# Redesigning a nanobody against a BAH domain protein

The target is a BAH domain-containing protein from Streptophytina.

Target sequence: MLYACGGVAVGDCVLMRPAESEKPPYVARVEKIEADHRNNVRVRVRWYYRPEESIGGRRQFHGAKELFLSDHYDVQSAHTIEGKCTVHSFKNYTKLENVGAEDYFCRFEYKAATGGFTPDRVAVYCKCEMPYNPDDLMVQCEGCKDWQVISAVLSCSAPLCCYSDDYKPLATLV

Starting nanobody, numbered sequentially along the chain: QVQLVESGGGLVQPGRSLRLSCAASGYTISLYYNAWYRQAPGKQRELVASINSRGTTDYADSVKGRFTISRDNGKNTVYLQMNSLKPEDTAVYYCNVDWDEYWGQGTQVTVSS

Predicted structure:
Amino acid sequence: MLYACGGVAVGDCVLMRPAESEKPPYVARVEKIEADHRNNVRVRVRWYYRPEESIGGRRQFHGAKELFLSDHYDVQSAHTIEGKCTVHSFKNYTKLENVGAEDYFCRFEYKAATGGFTPDRVAVYCKCEMPYNPDDLMVQCEGCKDWQVISAVLSCSAPLCCYSDDYKPLATLV
Amino acid sequence: QVQLVESGGGLVQPGRSLRLSCAASGYTISLYYNAWYRQAPGKQRELVASINSRGTTDYADSVKGRFTISRDNGKNTVYLQMNSLKPEDTAVYYCNVDWDEYWGQGTQVTVSS
Repeated sequence: MLYACGGVAVGDCVLMRPAESEKPPYVARVEKIEADHRNNVRVRVRWYYRPEESIGGRRQFHGAKELFLSDHYDVQSAHTIEGKCTVHSFKNYTKLENVGAEDYFCRFEYKAATGGFTPDRVAVYCKCEMPYNPDDLMVQCEGCKDWQVISAVLSCSAPLCCYSDDYKPLATLV
Repeated sequence: QVQLVESGGGLVQPGRSLRLSCAASGYTISLYYNAWYRQAPGKQRELVASINSRGTTDYADSVKGRFTISRDNGKNTVYLQMNSLKPEDTAVYYCNVDWDEYWGQGTQVTVSS
């Protein structure tokens, strides 16, 4: 049974009031909506983590709007929901013409207790062998037809032909 | 098995303070939603304050600015600090975890001159 409260339904992604008012809202996927006998509405959610909220912290290849879908579930009053948001797949996010304030993306699932990721390997590009950060500008190498990050091109002095058919474990990236 | 034991209630004069405690055993409070409810005679039980696993709090309008929910994870205890008490706050106060799953037996708070 689907419940809707304030235009929020199961499967929606929502912004939720943070513990400290100066911090950005938490992001969650609504898994279940229930009302008690007094019509107080509570939600069961699955948290998205911002990279800085994770054990490993924010890495240089993480986008500003990147989230991890965690295995951390919780319950909270629907009163703490501040609005809806959209968490896109990585592929769909990179196709957006305009990224709005409530647009996010997710490419990793995150295990809150251990800090582990699924997938635990990621495609790397360019001679710097780093994952694509969608906030970076990219150019295509004329030699190998792979995509390279503009900042890596500017920092490399040799011909910048990157052959990217490689995947690396997340744990090995600097 | 989950057990919740409330304490700290009593009779106080208006304007005074009380701190309620909910000592938990059989679960870890930091992993779950915790709430305080109250029930006055002849009224339905109402939500007073809640705190979720990430520390986000919520309060009934009638208690905002006067009551504070908190927890001490080391003692596995949830607190309700009640300041500037009014006769309208008179009720049995109940500790709750994870929706309607687990409840304490309640502690009486009476505010009268």

Nothing here is measured in a lab: structures and outcomes alike are computer predictions.

1. Asn52Asp is predicted to come out far behind the starting design. In the binder's CDR2 loop, Asn52 rests against target Asp74 and Gln76, whereas the variant has no reliable binding pose. Aspartate is almost the same shape as asparagine, so the likely problem is putting a negative charge beside Asp74.

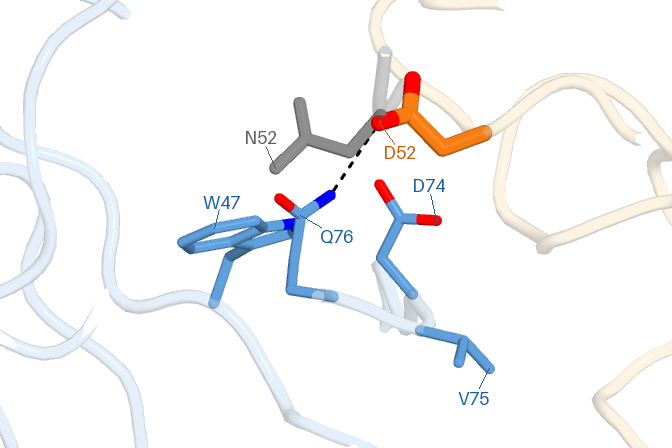
Asn52Asp near target Asp74, Val75 and Gln76, with the old side chain gray, the new one orange and target residues blue. Here and below, any dashes link polar atoms that lie close in one sampled model; the discussion ignores those that don't recur across predictions.

2. With Tyr32Pro/Asp58Tyr, predicted affinity falls sharply, and no convincing complex forms. Tyr32, in CDR1, has no lasting contact with the target. Asp58, in CDR2, forms a salt bridge with target Arg17 and hydrogen bonds to Ser77 and His79. Losing those bonds could hurt, but so could a proline that distorts CDR1, and this design cannot separate the two.

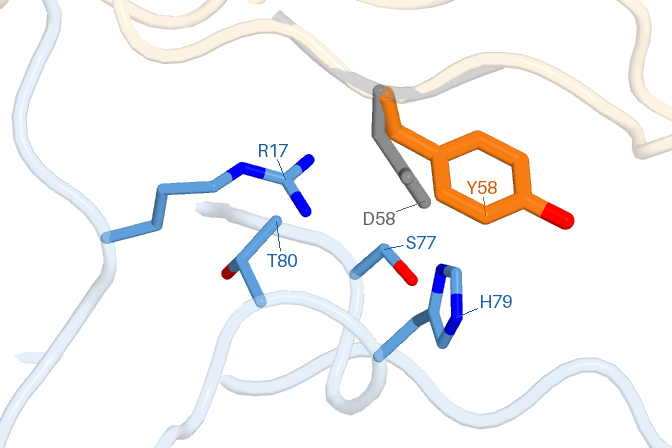
Asp58Tyr, overlaid on the earlier design's pose, with target Arg17, Ser77, His79 and Thr80.

3. Ser53Asp gives a much looser predicted binder than the current lead, still the starting design. Ser53, in CDR2, hydrogen bonds to target His72 and Asp74, and its backbone also bonds to Asp74. The variant finds no dependable placement. A small hydroxyl suits this spot, while a carboxylate probably repels the very residue that serine holds.

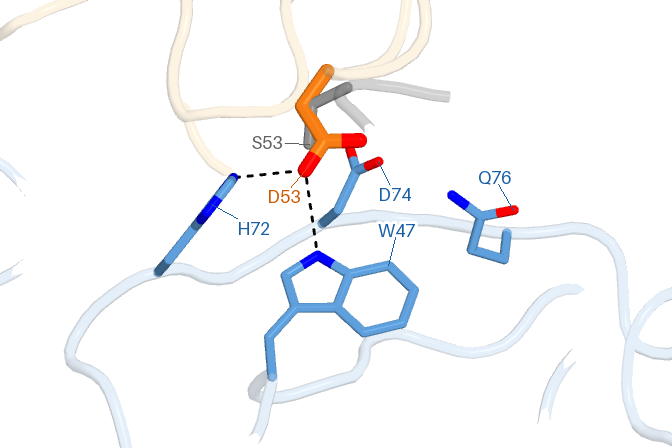
Ser53Asp beside target Trp47, His72, Asp74 and Gln76.

4. Ser53Asn/Trp99Gln/Asp100His should finish well behind the current lead. Besides the serine's hydrogen bonds, it alters two CDR3 contacts: Trp99 lies against target Glu34, Arg42, Val43 and Val75, and Asp100 pairs with Arg42. The binding mode becomes uncertain, and with three contact residues changed together, none can be singled out.

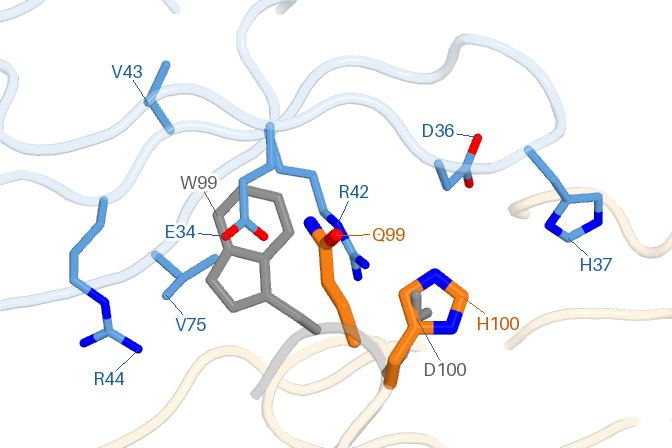
Trp99Gln/Asp100His, overlaid on the earlier design's pose, near target Glu34, Arg42, Val43 and Val75.

5. With Asp58Tyr/Trp99Asp, predicted affinity rises, and this becomes the current lead. Tyr58 trades the aspartate's salt bridge and hydrogen bonds for ring packing against target Ser77 and His79. Asp99 makes no stable contact in place of the tryptophan's, and binder Asp100 loses its salt bridge to target Arg42. Elsewhere, binder Tyr37 gains a hydrogen bond to target Asp36, and binder Asn52 gains bonds to target Asp74 and the Val75 backbone. The pair may let the binder seat better, though neither replacement earns the credit alone. Since tyrosine can work at 58, suspicion in design 2 shifts toward the proline.

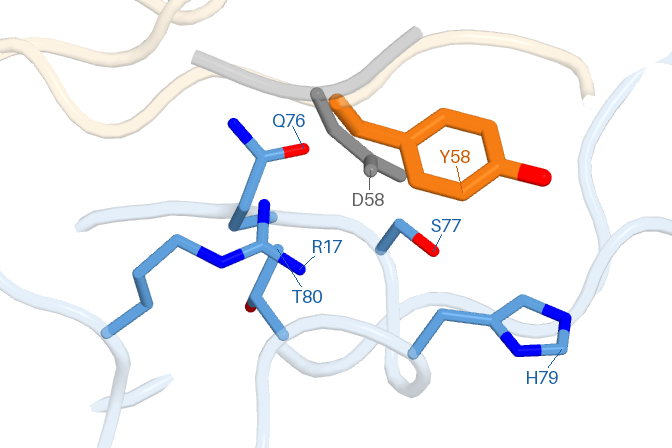
Asp58Tyr with target Arg17, Ser77, His79 and Thr80.

6. Tyr33Phe makes a far weaker predicted binder than the current lead. This CDR1 ring sits against target Val75 and Gln76 with or without its hydroxyl, and phenylalanine also reaches Arg42. Binder Asn52, however, loses its hydrogen bond to the target's Val75 backbone. That hints at a small shift in seating, but the contacts hardly explain so large a drop.

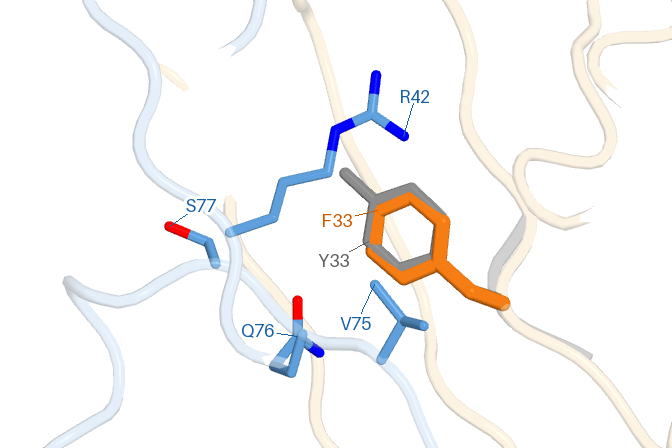
Tyr33Phe against target Arg42, Val75 and Gln76.

7. Arg54His is expected to land far behind the current lead. Arg54, in CDR2, lies along target Tyr26, Trp47 and His72, forms a salt bridge with Glu53, and bonds to Tyr26 through its backbone. With histidine, the complex cannot be placed with confidence. The shorter, mostly neutral side chain probably cannot both span the aromatic rings and pair with the glutamate.

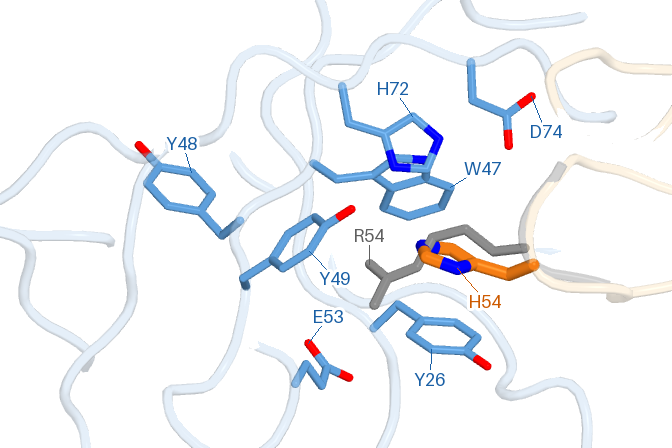
Arg54His among target Tyr26, Trp47, Glu53 and His72.

8. Under Tyr33Ala/Thr56Glu, modelled affinity drops steeply, leaving no credible pose. Alanine removes the ring that covers target Val75 and Gln76. Thr56, in CDR2, touches target Arg17 and Thr80, hydrogen bonds to the Arg17 backbone, and uses its own backbone to bond with Gln76. A long, charged glutamate may fit poorly there, but either replacement could be responsible.

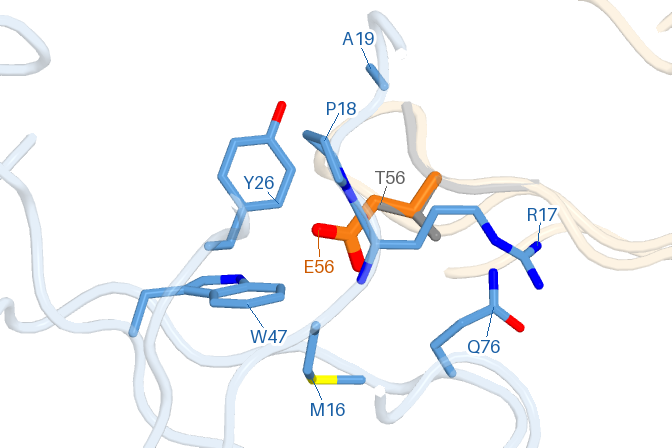
Thr56Glu, overlaid on the earlier design's pose, near target Met16, Arg17, Trp47 and Gln76.

9. Arg54Ser yields a binder predicted to be much looser than the current lead, with no settled position on the target. Serine has neither the length to lie along target Tyr26, Trp47 and His72 nor the charge to pair with Glu53. Together with the histidine result, this suggests that the site needs arginine's reach and positive charge.

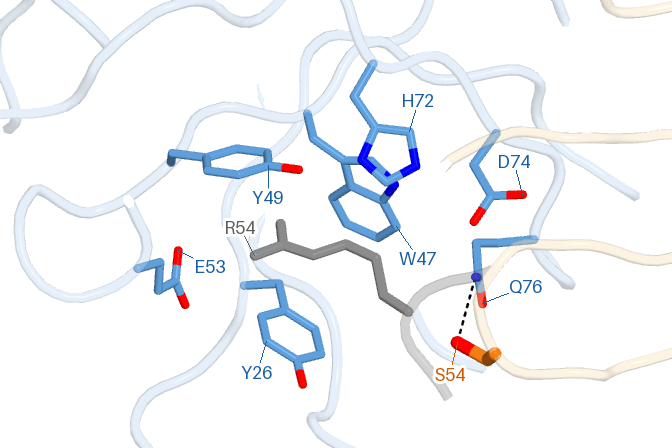
Arg54Ser with target Tyr26, Trp47, Glu53 and His72.

10. Tyr33Glu/Arg54Ile/Asp98Asn should trail the current lead by a wide margin. The replacements remove the ring over target Val75 and Gln76, the arginine that pairs with target Glu53, and the CDR3 charge that pairs with target Arg44. No trustworthy complex emerges. Given designs 7 and 9, losing Arg54 might be enough, though the other two may contribute.

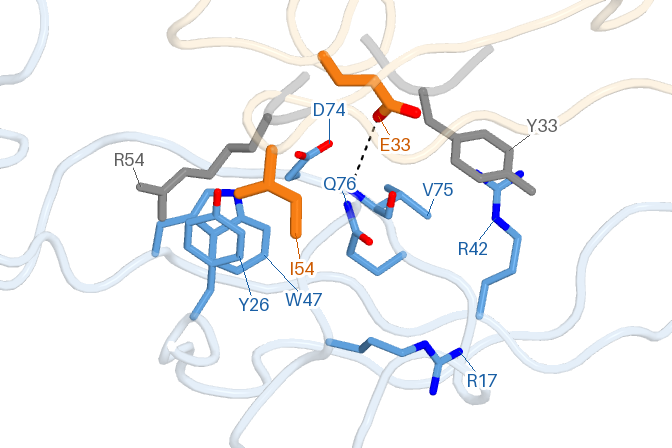
Arg54Ile/Tyr33Glu near target Tyr26, Trp47, Val75 and Gln76.

11. With Asp98Gly, predicted affinity falls a long way. The salt bridge to target Arg44 disappears, and glycine offers no lasting contact instead. The hydrogen bonds that binder Tyr37 and Asn52 gained in design 5 go too. This suggests that Asp98 steadies the wider interface, although glycine's flexibility could also loosen CDR3.

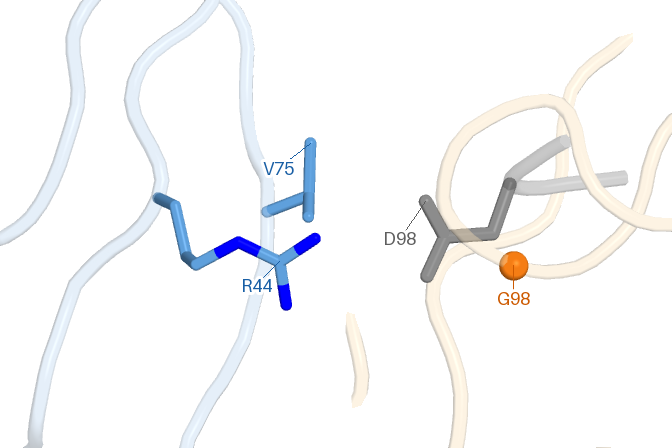
Asp98Gly beside target Arg44 and Val75.

12. Tyr33Arg/Gly55Ser/Tyr58Arg is modelled as a far looser binder than the current lead and has no dependable pose. Before the change, Tyr33 covers target Val75 and Gln76, Tyr58 rests on Ser77 and His79, and Gly55 in CDR2 just grazes Ala19. Swapping two rings for positive charges near target Arg42 and Arg17 is plausibly unfavorable, but the individual effects are unresolved.

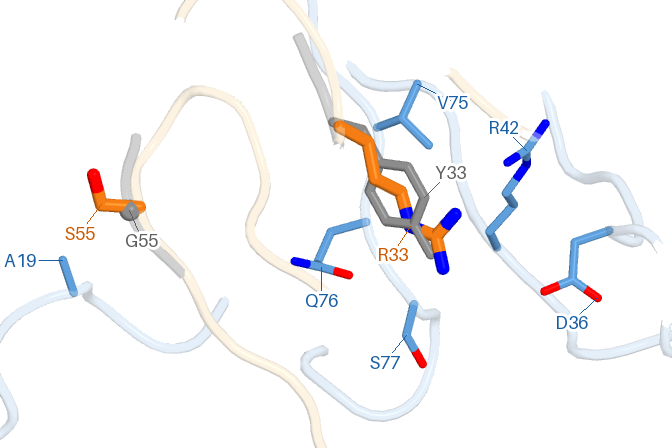
Tyr33Arg/Gly55Ser, overlaid on the earlier design's pose, near target Ala19, Arg42, Val75 and Gln76.

13. Tyr33Phe/Gly55Ile/Thr56Ile is predicted to come out ahead and becomes the current lead. Ile56 gives up threonine's hydrogen bond to the target's Arg17 backbone but keeps the backbone bond to Gln76, and its packing extends to Met16, Pro18, Trp47 and Gln76. Ile55 only brushes target Pro18 and Ala19, while Phe33 adds contact with Arg42. Binder Arg54 exchanges its bond to target Tyr26 for one to the Tyr48 backbone and gains contact with Tyr49. Binder Thr57 loses its backbone bond to target Arg17, and binder Asn52 no longer packs against target Gln76.

Because Tyr33Phe alone did badly, the gain probably depends on one or both isoleucines. Ile56 filling a largely hydrophobic patch is an appealing explanation, but it is never tested alone.

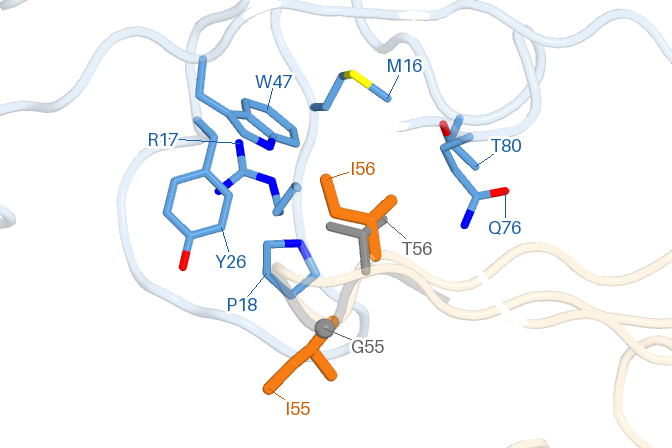
Thr56Ile/Gly55Ile with target Met16, Arg17, Pro18, Trp47, Gln76 and Thr80.

14. With Ser53Leu/Arg54Ile/Asp99Tyr, expected affinity plunges, and the binding mode is unresolved. Leucine cannot reproduce serine's side-chain bonds to target His72 and Asp74, and isoleucine cannot pair with Glu53. Asp99 had only fleeting contact with target Arg42. The two CDR2 replacements are the likelier culprits, since both positions have already proved sensitive on their own.

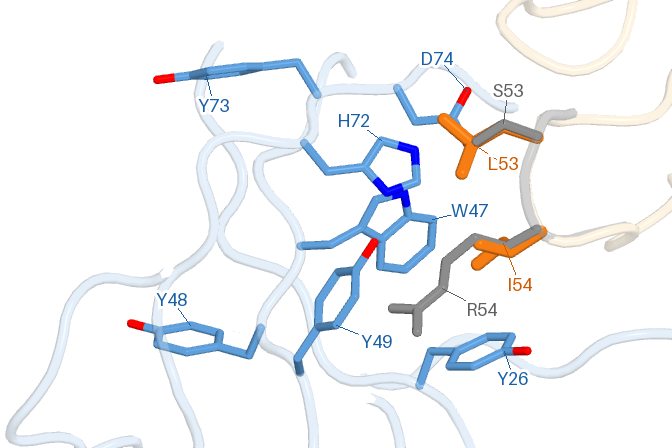
Arg54Ile/Ser53Leu, overlaid on the earlier design's pose, among target Tyr26, Trp47, His72 and Asp74.

15. Asn34Val gives a tighter predicted binder and takes over as the current lead. Neither side chain at this CDR1 position makes steady contact with the target, although binder Ile56 now also reaches target Tyr26. The contacts say little about why. Valine favors beta strands and may support the neighboring loops from within the nanobody.

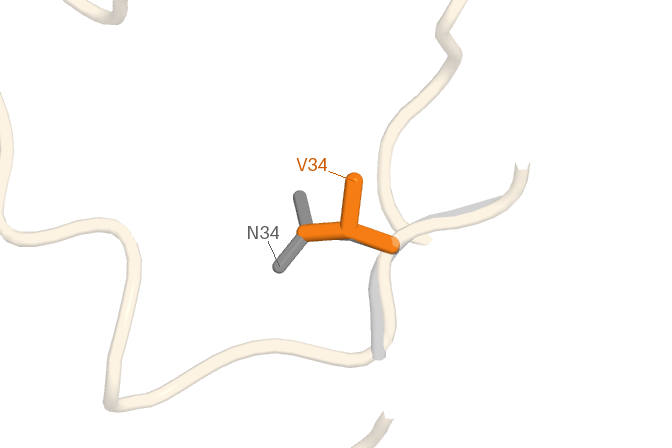
Asn34Val, with no target residue close enough to be drawn.

16. Phe33Ser/Ile51Leu should fall far short of the current lead, and the variant has no reliable pose. Phe33 covers target Arg42, Val75 and Gln76, a surface too broad for serine, while Ile51 in CDR2 makes only glancing contact with Gln76. Losing the ring is the more obvious cost, but leucine could also disturb the loop's shape.

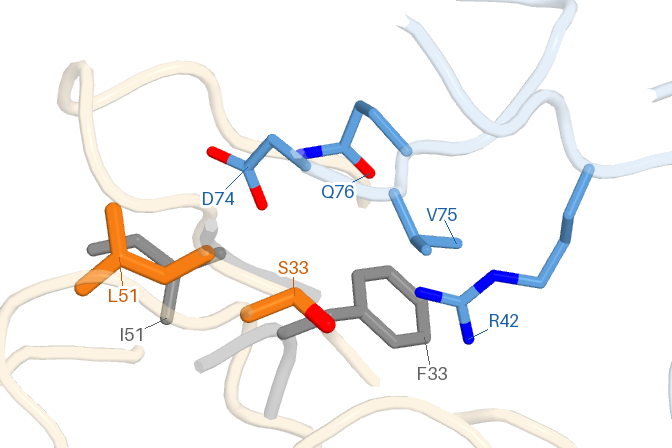
Phe33Ser/Ile51Leu near target Arg42, Val75 and Gln76.

17. With Asn52Tyr/Ile56Val, modelled affinity falls heavily, and no convincing complex remains. Asn52 hydrogen bonds to target Asp74 and the Val75 backbone, where a bulky tyrosine may not fit. Valine, one carbon smaller than isoleucine, may cover less of the patch around target Met16, Tyr26 and Trp47. Either could account for the result.

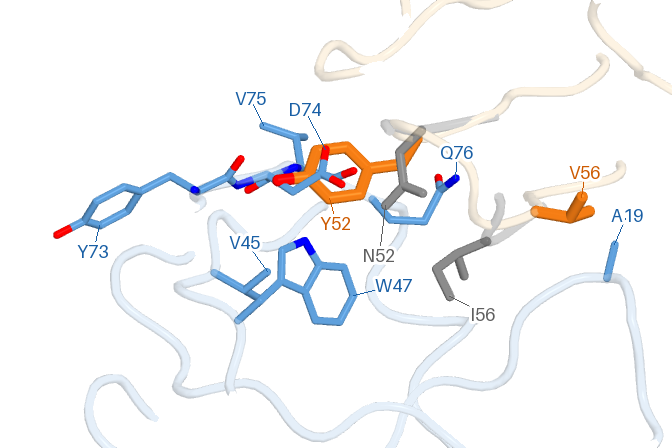
Asn52Tyr/Ile56Val, overlaid on the earlier design's pose, with target Trp47, Asp74, Val75 and Gln76.

18. Asn52Ser is predicted to bind much more loosely than the current lead. Serine still hydrogen bonds to target Asp74 and adds a bond to Gln76, but misses the Val75 backbone. Binder Ser50 and Ile56 lose their bonds to target Gln76, and binder Ile55 loses a backbone bond with target Ala19. Asparagine's length and neutral amide seem to hold this whole stretch of CDR2 in register.

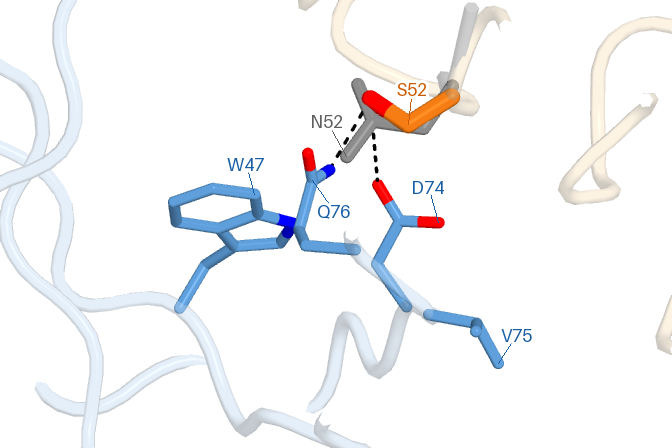
Asn52Ser beside target Asp74, Val75 and Gln76.

The best design overall is number 15, which carries Tyr33Phe/Asn34Val/Gly55Ile/Thr56Ile/Asp58Tyr/Trp99Asp. It is predicted to bind far better than the starting nanobody, with a confidently modelled interface.

Final sequence: QVQLVESGGGLVQPGRSLRLSCAASGYTISLYFVAWYRQAPGKQRELVASINSRIITYYADSVKGRFTISRDNGKNTVYLQMNSLKPEDTAVYYCNVDDDEYWGQGTQVTVSS

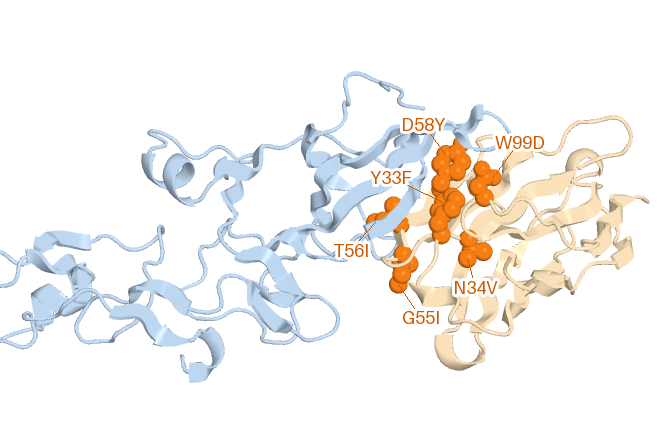
The whole final complex, with the target pale blue, the binder pale orange and side chains that differ from the start as orange spheres.

The predictions favor an interface carried by CDR2. They call for a neutral amide at binder position 52 to bridge target Asp74 and the Val75 backbone, a small hydroxyl at 53 for His72 and Asp74, and arginine at 54 to lie along Tyr26, Trp47 and Tyr49 and pair with Glu53. Isoleucines at 55 and 56, the latter against target Met16, Pro18 and Trp47, and tyrosine at 58 over Ser77 and His79 are favored as parts of combinations.

Outside CDR2, the models prefer an aromatic ring at binder position 33 over target Val75 and Gln76, with phenylalanine succeeding only alongside the isoleucines, and valine at 34. Aspartate at 98 holds target Arg44, and in the final model binder Asp99 pairs with target Arg42. The binder's framework adds hydrogen bonds from Tyr37 to target Asp36, and from Gln44 and Arg45 to target Arg38.

What the predictions disfavor most clearly is negative charge at binder positions 52 or 53 beside target Asp74, shortening Asn52 or Arg54, and stripping away the side chain of Asp98.